# Minibinder variants against an Aeromonas DksA-type zinc finger protein

The target is a DksA-type zinc finger protein from Aeromonas.

Target sequence: MCELSEARLIEWRRRLESLWAEARAELVARMEATQVGEMGPELAQCDTEQLISIGQRLLPNQSAPLTARLLHVEAALCQMELGLYGLCADCEEPLSVAALDQDPALQRCPRCESRYRKGNHAHEL

Starting binder: QNYNEYYKSLIKEILEEASRRLGGTYSVEELKEALKKILEKYPKEIRQLLIERNVEKIAEYMIMMLQ

The two are predicted to dock like this:
């Protein structure tokens, strides 16, 4: 991961910023679809924590996938600010380039992802 | 689980410690730039300190970069 080229990190950051904007826009659109009144400009001013809090109140059954996505995107951007991008958040082992190319917001390596899934879905295995 | 919160709090703690040691005379943007510079100059050292969450030593590097 330390040997990743600067060009690749720039591309992943661009993708993350695009994903960030898309996830926010989708969450806002879903909130506006369920509400009457003035929401758009005020929601655009919210930081991510405020937006997630509002979404959990307005869309309790529908917002979770988008908020989880948004939080992972922000975590990845924070990792870039810290020079930690590309390390598993749980065990700190390097994530593969192929996995990051598929999902630049990826936070868990396969081992930690398997452990997380076993904790939630024991029957599924 | 709360990866966003974990990394955001780490950034916040680093910037607050550096600001405290510098008497609050630098903006958040200047402190973020200093952090970026020490990551570029001392990548192995700062990565290890980040993994250890050694906020005080990271701030020491930032102060040296700014002064």

All structures, and all verdicts on whether a mutation helps, harms or preserves binding, are computed rather than measured.

## Design 1: Y3→N

Binder Y3, in helix 1, lies against target A89, D90, Q107 and R108 and hydrogen-bonds to D90 and R108. What happens with asparagine here?

Prediction: The mutation is strongly disfavored by the calculation, and no reliable bound arrangement emerges. Asparagine can form hydrogen bonds, but is probably too short to reach tyrosine's partners.

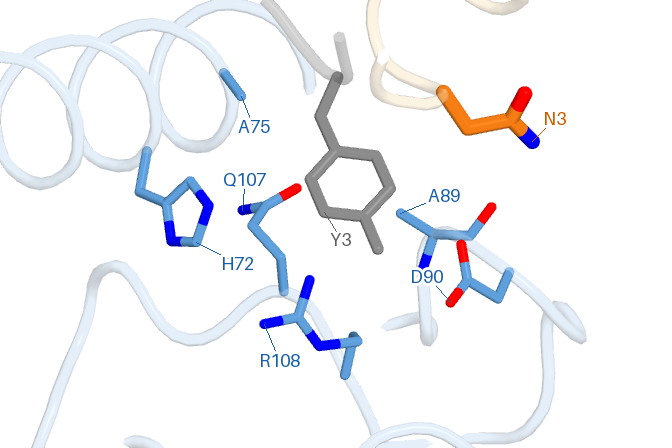
Y3→N overlaid on the earlier pose, with the old side chain gray, the new one orange and target residues, including D90 and R108, blue. In every panel, a dashed line is a polar contact in that particular model; the description keeps to bonds found in a majority of the models.

## Design 2: Y3→L

How does leucine fare in place of the same binder tyrosine, beside target A89, D90, Q107 and R108?

Prediction: It is predicted to be very damaging, leaving the binder's placement uncertain. Hydrophobic bulk alone seems insufficient for these largely polar loops.

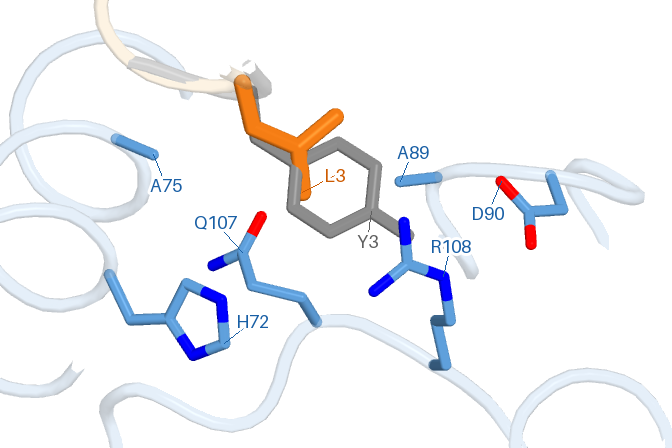
Y3→L beside target A89, D90, Q107 and R108.

## Design 3: L50→P

Binder L50, in helix 3, rests on target L82 and L84. What does proline do here?

Prediction: The calculation strongly disfavors it and finds no dependable complex. Proline lacks a backbone amide hydrogen, so it may distort the helix as well as remove leucine's packing.

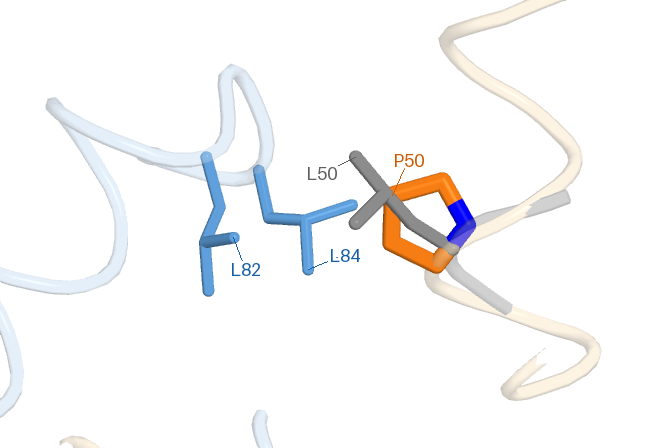
L50→P overlaid on the earlier pose, near target L82 and L84.

## Design 4: Y3→F/I14→N

Binder Y3 hydrogen-bonds to target D90 and R108, while I14, further along helix 1, only grazes target L82. What follows from changing both?

Prediction: The pair is predicted to be severely damaging, with no convincing docked structure. Phenylalanine lacks tyrosine's hydroxyl, and asparagine may destabilize helix 1; either could be responsible.

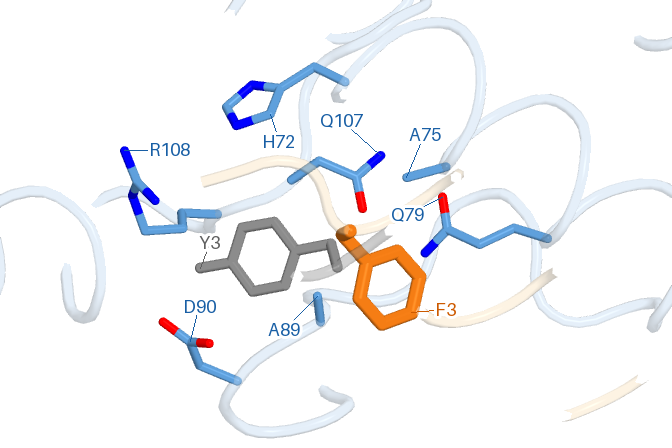
Y3→F overlaid on the earlier pose, near target A89, D90, Q107 and R108.

## Design 5: I11→L

Binder I11, in helix 1, meets target C78, E81 and L82. How does its isomer leucine compare?

Prediction: Leucine is favored by the calculation, and this variant replaces the start as the working design. L11 touches the same residues, while binder N4 loses a hydrogen bond to target E74, and binder Y7 and L39 lose contact with target A75 and L82, respectively. These contacts do not explain the gain; leucine's greater helix preference may contribute.

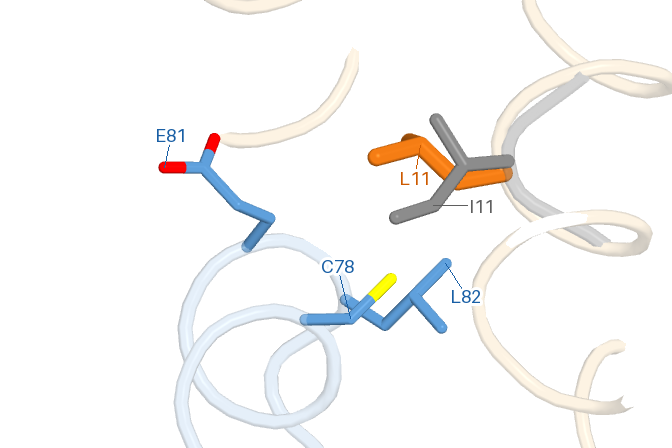
I11→L against target C78, E81 and L82.

## Design 6: L11→K

Binder L11 now covers target C78, E81 and L82. What if it becomes a positively charged lysine?

Prediction: This is heavily disfavored, so L11 stays. K11 keeps touching target C78 and forms a salt bridge with E81, but leaves L82. Binder L39 regains that leucine as L10 loses it, and binder Y7 loses its hydrogen bond to target Q79. The charge pair apparently cannot repay the disturbed hydrophobic packing.

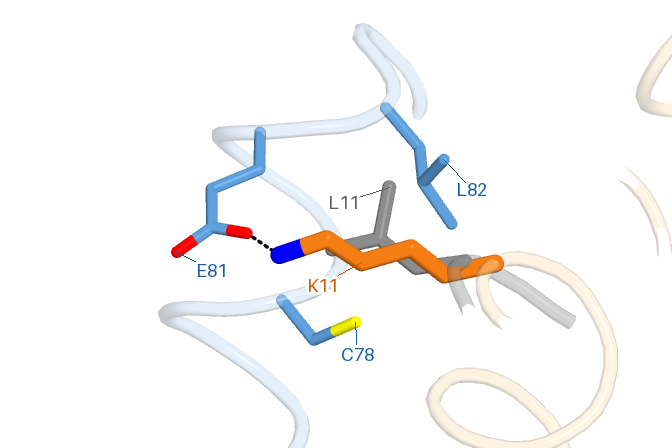
L11→K beside target C78, E81 and L82.

## Design 7: V28→K

Binder V28, in helix 2, has no lasting contact with the target. What is the effect of lysine?

Prediction: It is predicted to be tolerated, but is not carried forward. K28 also stays clear of the target, which probably explains the result. New contacts elsewhere, from binder N4 to target E74 and binder R47 to target M1, bring no evident benefit.

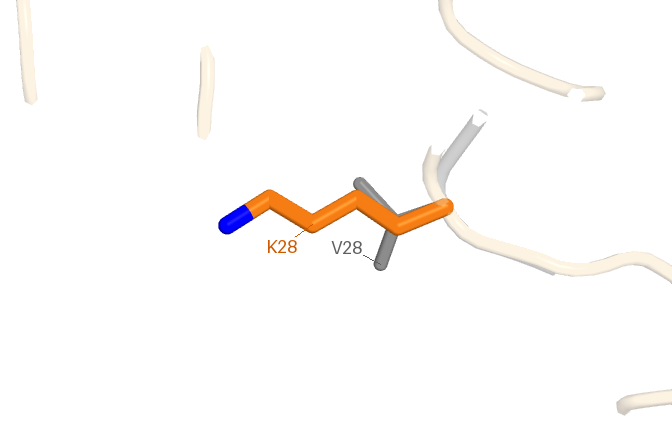
V28→K, with no target residue near enough to draw.

## Design 8: N4→Y/L50→V

Binder N4, in helix 1, touches target L71, and binder L50 touches target L82 and L84. What happens when the first grows and the second shrinks?

Prediction: The combination is strongly disfavored, and the binder cannot be placed reliably. Tyrosine may crowd the target helix, or valine may fall short of the two leucines; the effects cannot be separated.

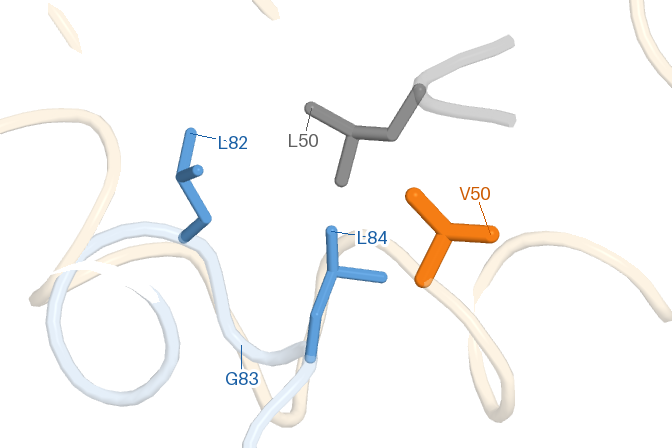
L50→V overlaid on the earlier pose, near target L82, G83 and L84.

## Design 9: K8→Y/R47→W

In the working design, K8 in helix 1 forms a salt bridge with target E74, and R47 in helix 3 hydrogen-bonds to the backbone of target G83. How do two aromatics fare instead?

Prediction: Severe damage is predicted, with no trustworthy complex to inspect. Losing the charge pair is one plausible cause, and tryptophan's bulk is another.

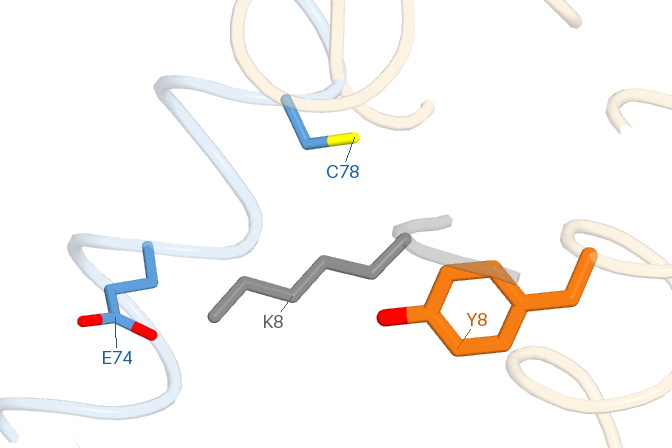
K8→Y overlaid on the earlier pose, near target E74 and C78.

## Design 10: L50→D

What happens when aspartate replaces binder L50 against target L82 and L84?

Prediction: The calculation disfavors it by a wide margin. D50 makes no stable target contact, likely because a carboxylate is costly to bury against leucines. Although binder N4, L39 and I51 gain contacts, binder Y7 and L11 both leave target C78, and Y7 loses its hydrogen bond to target Q79.

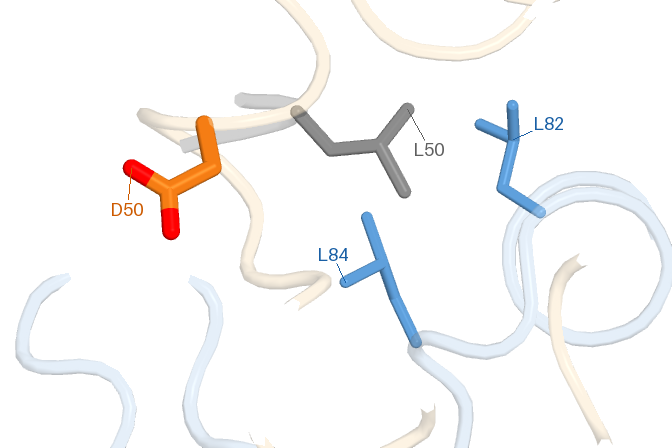
L50→D near target L82 and L84.

## Design 11: Y7→S/R47→W

Binder Y7, in helix 1, sits among target C78, Q79, L82, L84 and A89 and hydrogen-bonds to Q79. Binder R47 bonds to the target's G83 backbone. What do serine and tryptophan do?

Prediction: Together they are predicted to be highly damaging, and no clear binding mode emerges. Serine would probably leave the ring's space unfilled, but R47→W, also present in design 9, may share the blame.

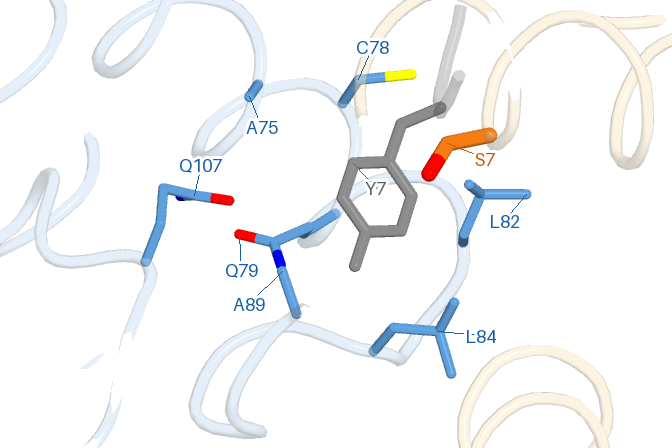
Y7→S overlaid on the earlier pose, among target C78, Q79, L82, L84 and A89.

## Design 12: N4→A/K32→R

Binder N4 touches target L71, and binder K32, in helix 2, forms a salt bridge with target E81. How do alanine and arginine compare?

Prediction: The pair is predicted to be advantageous and joins L11 in the working design. A4 nestles against target L71, E74 and A75. R32 keeps the salt bridge and also lies along E81, while binder L39 regains target L82. Small, helix-friendly alanine may let the helices fit more closely, though this design alone cannot assign credit.

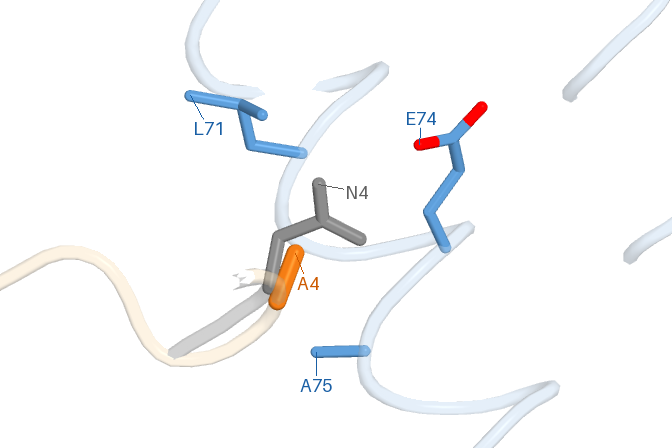
N4→A against target L71, E74 and A75.

## Design 13: R32→K

Binder R32 lies along target E81 and pairs with its charge. What happens if lysine returns while binder A4 remains?

Prediction: The calculation is essentially indifferent, and the working design keeps R32. K32 preserves the salt bridge, and binder K8 gains contact with target C78. This points to N4→A as the main source of the gain in design 12.

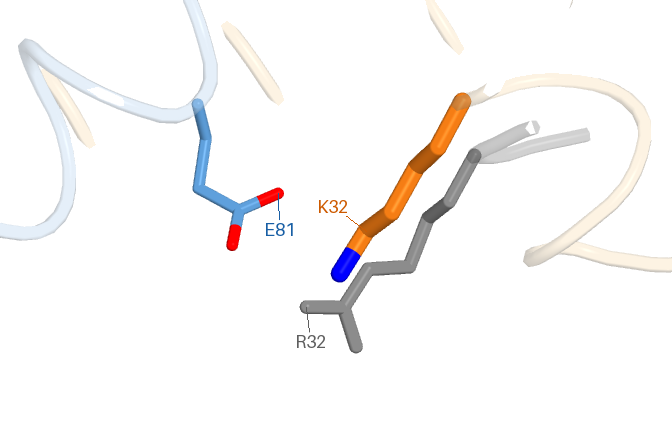
R32→K beside target E81.

## Design 14: K8→W/L39→H

Binder K8 pairs with target E74, while binder L39, in helix 2, rests on target L82 and G83. What comes of putting rings at both positions?

Prediction: The design is disfavored. W8 touches target C78 instead of E74. H39 keeps touching target G83 and hydrogen-bonds to its backbone but leaves L82, and binder R32 no longer packs along target E81. The new contacts seem not to compensate for the lost salt bridge and packing.

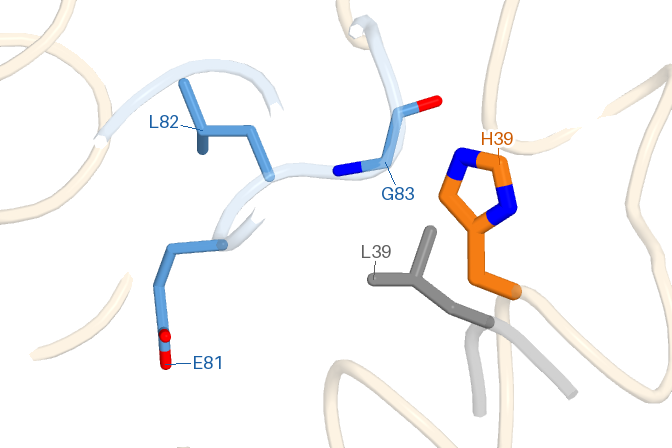
L39→H near target E81, L82 and G83.

## Design 15: K8→L

What if only binder K8, the salt-bridge partner of target E74, changes to leucine?

Prediction: This is predicted to be very damaging. L8 contacts target C78 in place of E74, and binder Y7 and L11 both lose C78. The cost probably combines the missing charge pair with disturbed packing nearby.

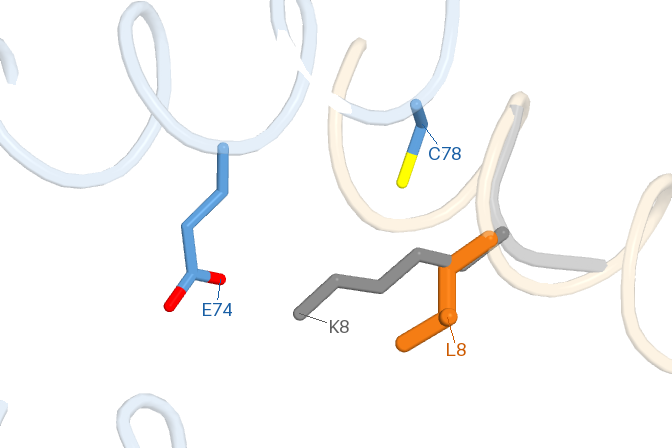
K8→L beside target E74 and C78.

## Design 16: R47→K

In the current working design, R47 leans on target L87. How does lysine fare?

Prediction: The swap is neutral in the calculation, and R47 stays. K47 also reaches target L87, suggesting that either long, flexible side chain can supply this contact.

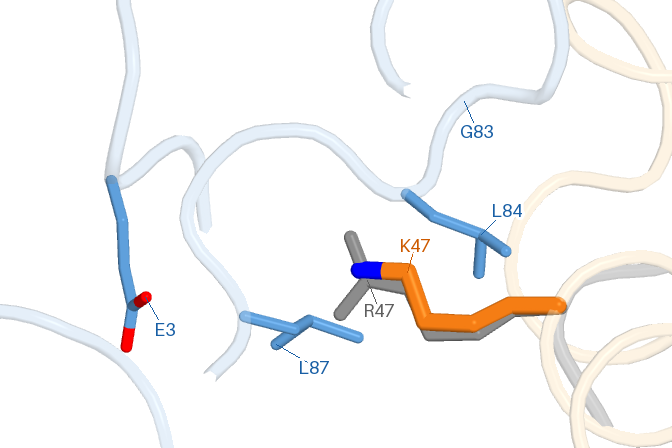
R47→K near target E3, G83, L84 and L87.

## Design 17: E5→K

Binder E5, in helix 1, has no persistent target partner. What does reversing its charge do?

Prediction: The reversal is predicted to be tolerated and is not adopted. K5 finds no partner either, so charge here probably matters little to the interface.

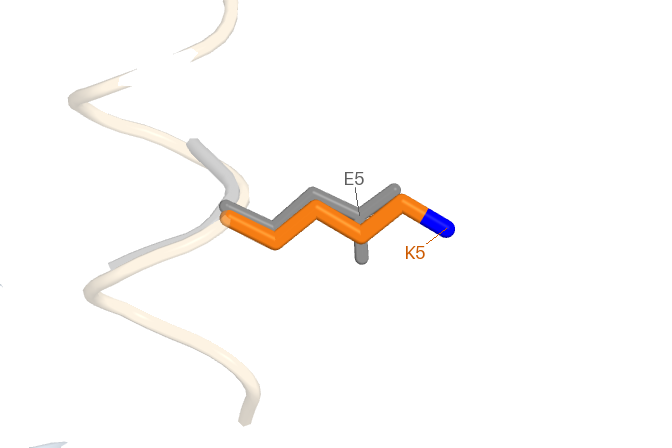
E5→K, with no target residue close enough to show.

## Design 18: Y3→E/K8→H

Binder Y3 contacts target A89, D90, Q107 and R108, and binder K8 pairs with target E74. What happens with glutamate and histidine?

Prediction: The calculation disfavors the pair. E3 touches target Q107 and forms a salt bridge with R108, but gives up A89 and D90. H8 touches target E74 and C78 without a salt bridge. The new charge pair may partly stand in for tyrosine, though neither mutation's share is isolated.

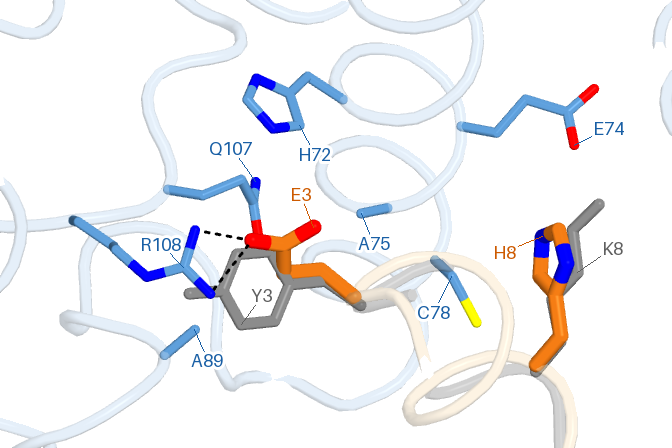
Y3→E/K8→H near target E74, C78, Q107 and R108.

## Design 19: R32→L/I51→N

Binder R32 pairs with target E81, and binder I51, in helix 3, lies against target E92. What is the effect of leucine and asparagine?

Prediction: The pair is predicted to be tolerated, leaving the working design unchanged. L32 and N51 only brush those glutamates; binder K8 gains target C78, and binder A4 loses target E74. The contacts at positions 32 and 51 therefore appear dispensable.

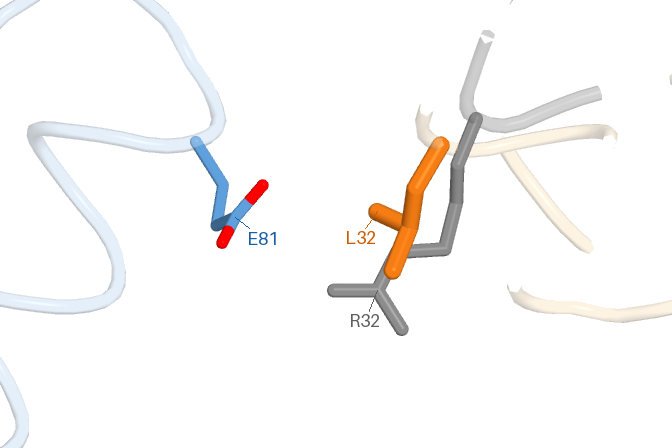
R32→L beside target E81.

## What this target wants from a binder

The best overall is design 12, carrying N4→A/I11→L/K32→R, which the calculation strongly favors over the start and places on the target with confidence.

Final binder: QNYAEYYKSLLKEILEEASRRLGGTYSVEELREALKKILEKYPKEIRQLLIERNVEKIAEYMIMMLQ

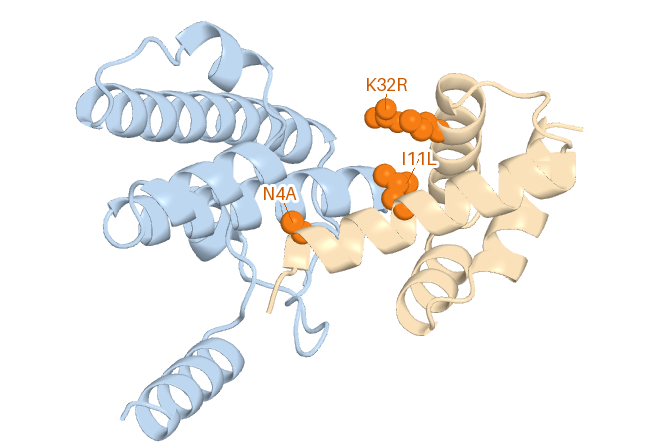
The final complex, with the target pale blue, the binder pale orange and the side chains changed by N4→A/I11→L/K32→R as orange spheres.

The predictions favor a binder whose first helix follows the target helix from L71 to L82 and reaches the neighboring loops. On that binder helix, they prefer tyrosine at 3 for packing and hydrogen bonds to target D90 and R108, a small alanine at 4, a positive lysine at 8 opposite target E74, and leucine at 11. Binder Y7 appears central, although it is never changed alone. From the other helices, binder L50 covers target L82 and L84, probably helped at L82 by binder L39.

Binder positions 5, 28, 32, 47 and 51 allow some variation, though tryptophan at 47 appears only in strongly disfavored pairs. The predictions argue against charge at 11 or 50, proline at 50, and replacing Y3 or K8. A new salt bridge is not expected to help when it costs the packing already there.